The surface covered by this binder was a mostly helical patch on a GatB/YqeY domain-containing protein from Thermaceae, where nonpolar side chains lay beside charged ones. The binder was a helical miniprotein of 64 residues. Every structure and every change in binding described here was computed, not measured.

Target sequence: MGIYEAIQATIKEAMKARDERTLAFARVVKAELDRKGDGKPLPDEEAVKVLKALKEIALEQGNAFEAEFLDRFLPKEMSEEELEAWIREHVDLSQFKNPLAAIGVVTKALGPKAPGEKVRKVIERLTR

Starting binder: SDSDRAWARLLRKIKRYIRQGLSPEEILEKLKRDFRDDPKLAEFLESVDLDLFEDIAAYAASRD

Here is the predicted structure of the unmutated complex.
Amino acid sequence: MGIYEAIQATIKEAMKARDERTLAFARVVKAELDRKGDGKPLPDEEAVKVLKALKEIALEQGNAFEAEFLDRFLPKEMSEEELEAWIREHVDLSQFKNPLAAIGVVTKALGPKAPGEKVRKVIERLTR
Amino acid sequence: SDSDRAWARLLRKIKRYIRQGLSPEEILEKLKRDFRDDPKLAEFLESVDLDLFEDIAAYAASRD
Repeated sequence: MGIYEAIQATIKEAMKARDERTLAFARVVKAELDRKGDGKPLPDEEAVKVLKALKEIALEQGNAFEAEFLDRFLPKEMSEEELEAWIREHVDLSQFKNPLAAIGVVTKALGPKAPGEKVRKVIERLTR
Repeated sequence: SDSDRAWARLLRKIKRYIRQGLSPEEILEKLKRDFRDDPKLAEFLESVDLDLFEDIAAYAASRD
């Protein structure tokens, strides 16, 4: 089941459960997807872009509810522990004048499961 | 994109009208006039049901 269909299912479930807060935000998310899809269900790769943009806004606003809602549908990420282990094994941070320059190397190797902000956080922790 | 900027402008106007004390119905009517030269937004505003519009308005009001 794709992301667009999962959002539709979430709306139906929230209506049945009388979960008004989830329903309201799920309907906003669907409206954003419908706007971008120009009358057709968005394929997953485009839907991911929309959900990530909404999540950035939620995080800027400190809205944990919206961010956690959106995370339910986004690709799974490596844990910080998994990222730390991978970086320790595959990247020599001492080769970089600024260790943060390694972010691109890590994100290129691991793709969507290693988002740049999480990679930066882990690298900063490793180089304190 | 131009579409994303227009949508952001729509949300900002909703927030302003809410702060002025307008009802959801009044806000929707004002937006239809404000965005009549944007075909996609005009179509959306003509077709949106009031319940969905209220959800979008609450979302706009919760930002910033």

In the starting model, the binder's first helix placed S3, D4 and W7 against the target's E32, R35 and K36. Binder D49, in a loop, joined L52 and D55 of the fourth helix around target R27. Farther along, binder Y59 rested on target F25, V28 and E66, and the tail reached target I57 and Q61. Each mutant was compared with the reference, the best design so far, which at first was this starting binder.

L52->F yielded a binder predicted to grip the target far less firmly than the reference. Leucine had lain against target R27, whose side chain offers a stretch of hydrocarbon below its charged tip. The mutant could not be placed reliably on the target, so a poor fit of the rigid ring is only an inference.

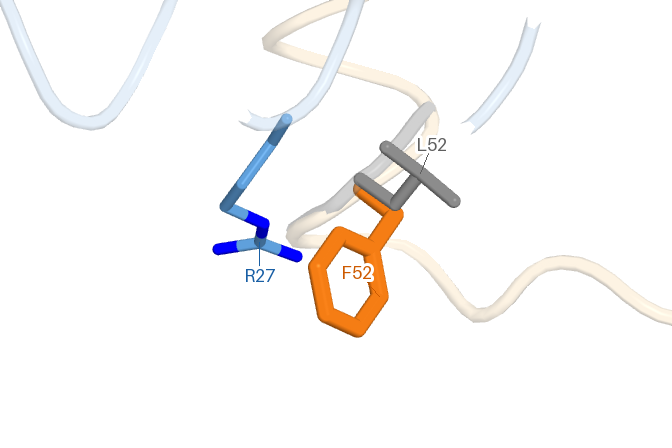
L52->F laid onto the earlier design's pose, with the old side chain in gray, the new one in orange and target R27 in blue. In every panel, a dashed line is a polar contact in that particular model; only those that persist from model to model count as bonds in the text.

Carrying K40->I, the design was expected to be a much weaker binder than the reference. The lysine, on the third helix, had only grazed D38 in a target loop. Isoleucine removed a positive charge that may have attracted that aspartate, although no dependable model of the complex emerged to support this.

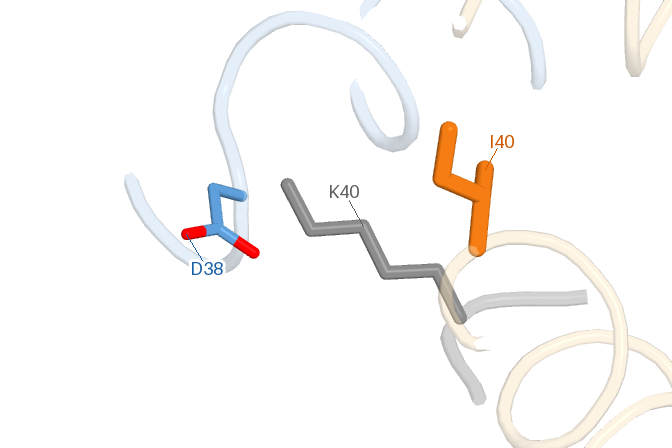
K40->I near target D38, with the mutant laid onto the earlier pose.

Computationally, the binder carrying L52->W bound much less favorably than the reference. Tryptophan put a still larger ring where leucine had met target R27, and again the binding arrangement was uncertain. The two aromatic swaps suggested limited room here.

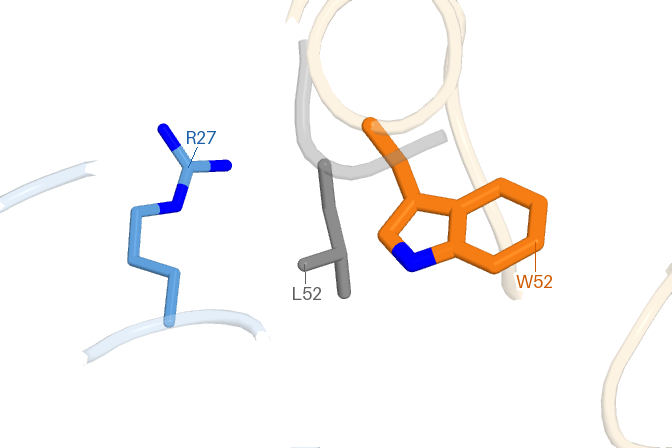
L52->W beside target R27, superimposed on the earlier pose.

The Y59->R mutant was predicted to bind far worse. Tyrosine had spread its ring from the fourth helix over target F25 and V28 and reached E66. Arginine could in principle pair with that glutamate, but no convincing complex formed, perhaps because a flexible, charged chain covers nonpolar surface poorly.

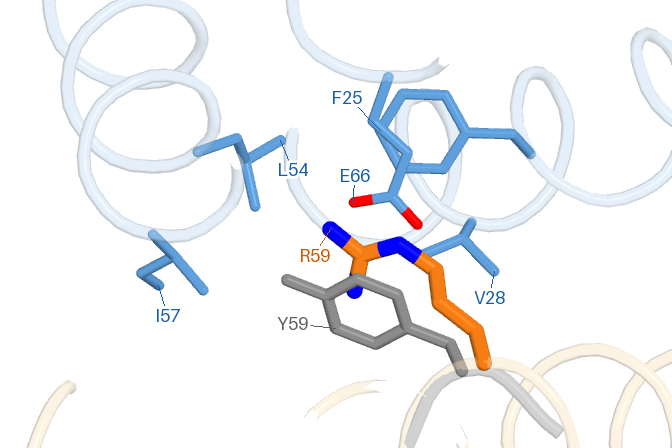
Y59->R on the earlier pose, with target F25, V28, L54, I57 and E66.

D55->V gave a binder whose modelled grip was far looser than that of the reference. The aspartate had sat against target A24 and formed a salt bridge with R27. Valine cannot make that bridge and is also a poor helix former. Either could have mattered, since the mutant's position on the target was unresolved.

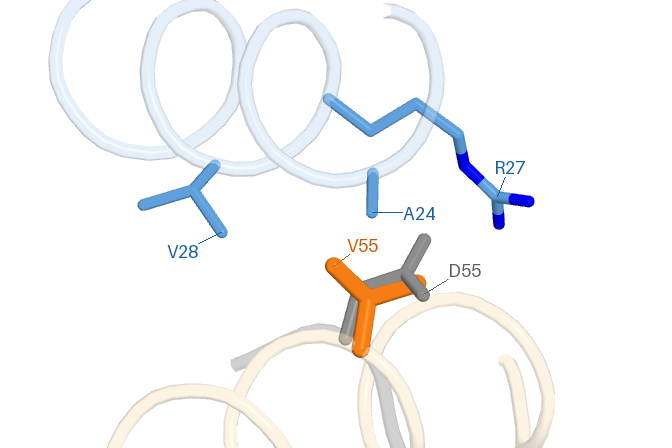
D55->V on the earlier pose, with target A24, R27 and V28.

With L52->A, the design was predicted to be a weaker binder than the reference, though the drop was smaller than with the aromatic swaps. No trustworthy placement was found. Alanine presumably gave up leucine's packing against target R27, and too little side chain appeared less costly than too much.

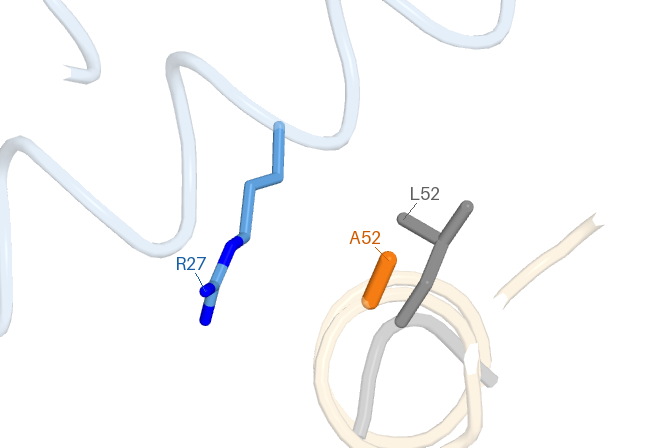
L52->A beside target R27.

In the calculations, the binder carrying K40->M compared very unfavorably with the reference and had no well-defined place on the target. Methionine is long and unbranched like lysine, but neutral. Restoring a lysine-like shape near target D38 was therefore not enough, which suggested that the charged tip contributed.

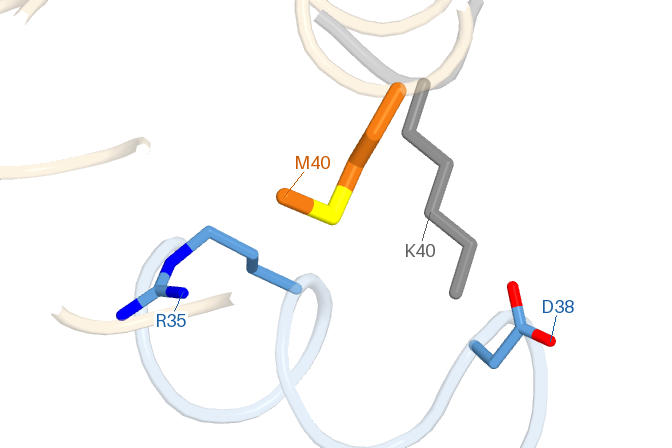
K40->M overlaid on the earlier pose, with target R35 and D38.

The R63->Q mutant bound far worse in the prediction. Arginine, in the binder's tail, had leaned on target I57, presumably through the hydrocarbon part of its side chain. Glutamine is shorter and offers less such surface, a plausible cause that the uncertain model could not confirm.

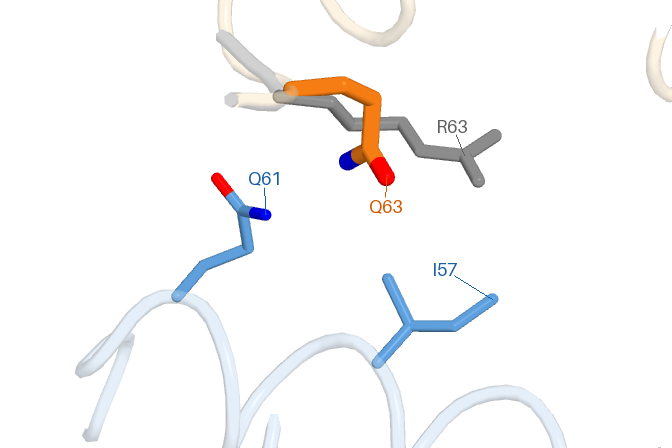
R63->Q on the earlier pose, with target I57 and Q61.

D55->E produced a binder expected to hold the target much less firmly than the reference. The negative charge was kept and the side chain grew by just one methylene, yet no reliable complex resulted. Aspartate's short reach may have been what let it fit against target A24 while pairing with R27.

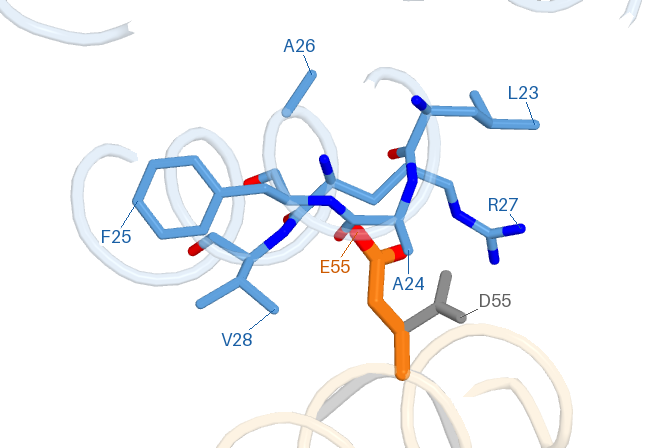
D55->E on the earlier pose, with target residues L23 through V28.

Carrying D51->S + D64->Y, the design was computed to be a weaker binder than the reference. D51, on the fourth helix, had only brushed target R27, while the terminal D64 had made a backbone hydrogen bond to target Q61. These contacts did not explain the loss, the mutant's placement was doubtful, and neither swap could be blamed alone.

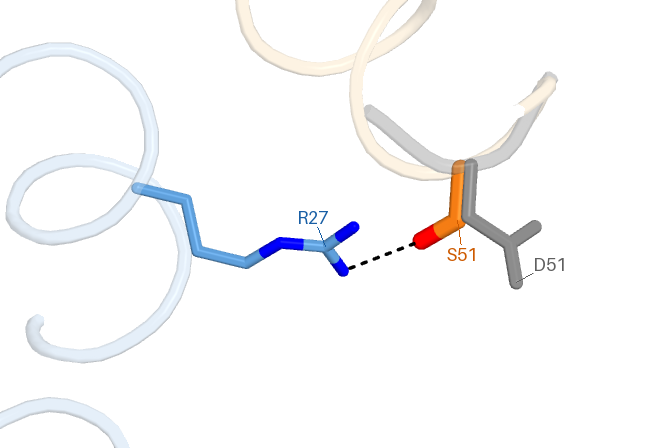
The D51->S swap beside target R27.

Computationally, the binder carrying R63->F + D64->A bound far more favorably, and it became the new reference. F63 lay against target I57 as arginine had, and A64 kept the backbone hydrogen bond to target Q61. A nonpolar ring is a natural partner for isoleucine, and a backbone bond needs no acidic side chain. A more hydrophobic tail may thus have suited this spot, but the gain belonged to the pair, and both swaps were carried forward.

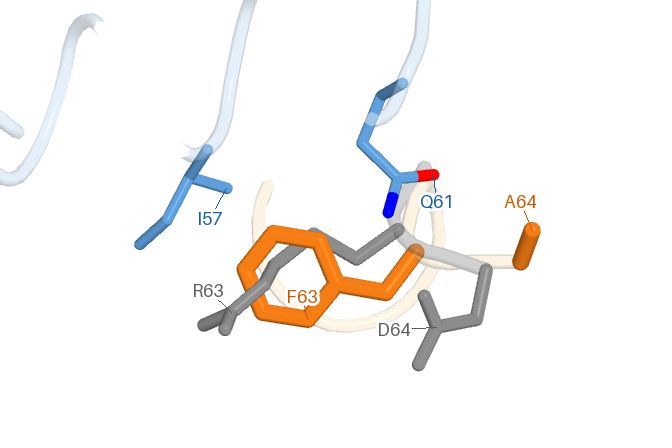
R63->F + D64->A with target I57 and Q61.

The L52->Y + S62->E mutant was predicted to bind far worse than this new reference, with no credible bound arrangement. L52 had rested on target R27, whereas S62, late in the fourth helix, had scarcely reached target Q61. The result echoed the earlier rings at position 52, although the added glutamate might also have contributed.

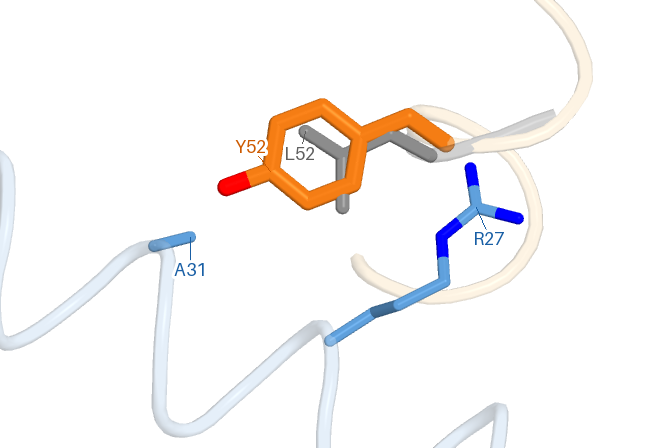
The L52->Y swap on the earlier pose, with target R27 and A31.

D51->K yielded a binder predicted to grip more firmly than the reference, and the swap joined F63 and A64 in the next reference. Lysine, like aspartate before it, made only glancing contact with target R27, so the contacts did not explain the gain. One possibility is that it eased repulsion among the binder's own acidic residues, with D49 and D55 close by.

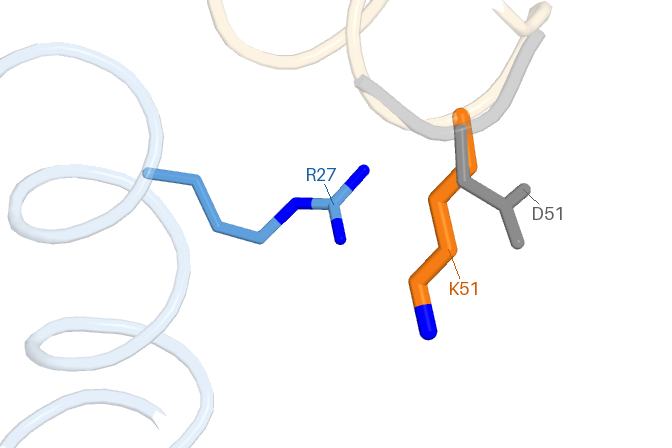
D51->K beside target R27.

With K40->R, the design was expected to be a much weaker binder than the reference. In that reference, K40 formed a salt bridge with target D38. Arginine kept no consistent contact with the target, and the binder sat differently on it. Together with the isoleucine and methionine mutants, this suggested that the site depended on lysine's shape as well as its charge.

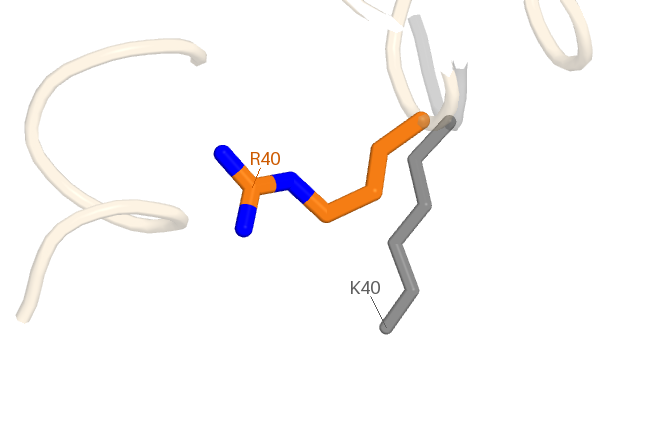
K40->R with the old binder laid onto the new pose, and no target residue close enough to be drawn.

As modelled, the binder carrying Y59->W bound much less favorably than the reference. Tryptophan still covered target F25 and V28, but touched L54 in place of E66. Elsewhere, binder S3 lost its hydrogen bond to target R35. The larger ring may have nudged the whole binder, so that a reasonable local fit came at a cost across the interface.

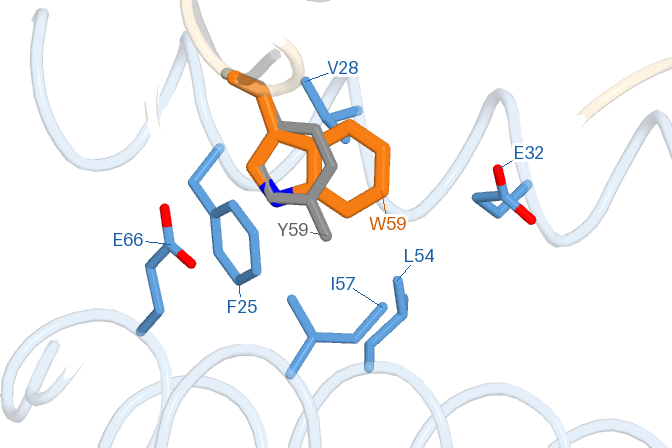
Y59->W among target F25, V28, E32, L54, I57 and E66.

The D4->A + W7->E mutant was computed to bind far worse and could not be positioned with confidence. D4 had formed salt bridges with target R35 and K36, while W7 had hydrogen-bonded to target E32 and lain across E32 and R35. Alanine removed the charge pairing, and glutamate replaced a broad ring with an acid next to another acid. Both plausibly loosened the first helix's hold, but their effects were not separated.

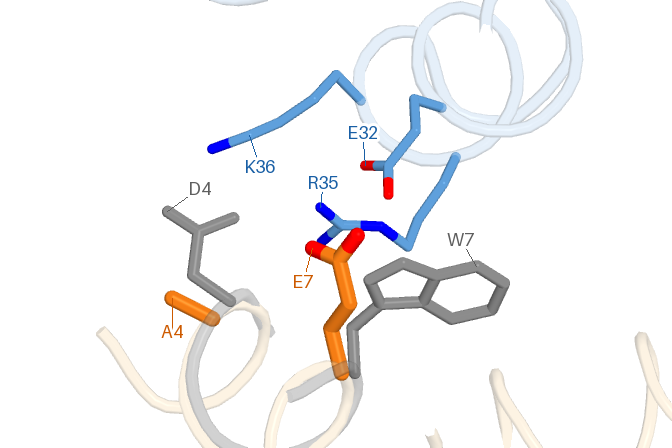
D4->A + W7->E on the earlier pose, with target E32, R35 and K36.

The best design overall carried D51->K + R63->F + D64->A. It was predicted to bind far better than the starting binder, and its interface was modelled with confidence.

Final binder: SDSDRAWARLLRKIKRYIRQGLSPEEILEKLKRDFRDDPKLAEFLESVDLKLFEDIAAYAASFA

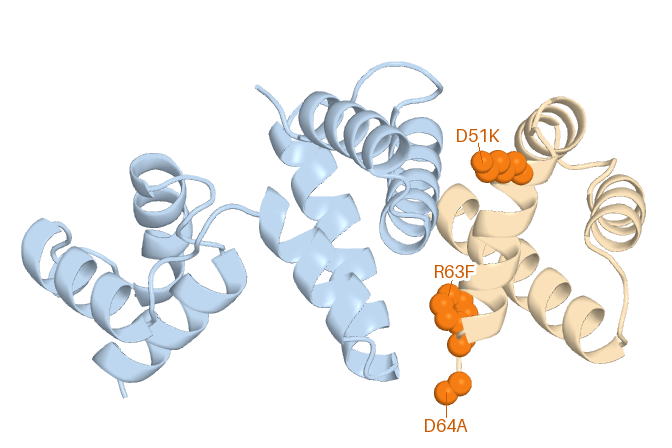
The whole final complex, with the target in pale blue, the binder in pale orange and the side chains that differ from the start as orange spheres.

The predictions favored a binder that met the target's charged residues with closely fitted partners. On the first helix, these were S3 hydrogen-bonding to target R35, an acidic D4 against R35 and K36, and the ring of W7 over E32 and R35. Lysine was preferred at binder position 40, opposite target D38. Around target R27, the favored design held aspartates at 49 and 55 and a medium-sized leucine at 52, with lysine preferred to aspartate at the peripheral position 51. S3 and D49 were never varied, so their roles rested on modelled contacts alone.

On the more nonpolar side, the predictions favored tyrosine at 59 over target F25 and V28, and a tail combining phenylalanine at 63, against target I57 and Q61, with alanine at 64 keeping the backbone bond to Q61. They argued against rings or alanine at 52, valine at 55, neutral replacements at 40, arginine at 59, glutamine at 63, and losing D4 and W7 together. Even the conservative swaps K40->R, D55->E and Y59->W were predicted to be very costly, so side-chain length and shape appeared to matter here alongside chemical class.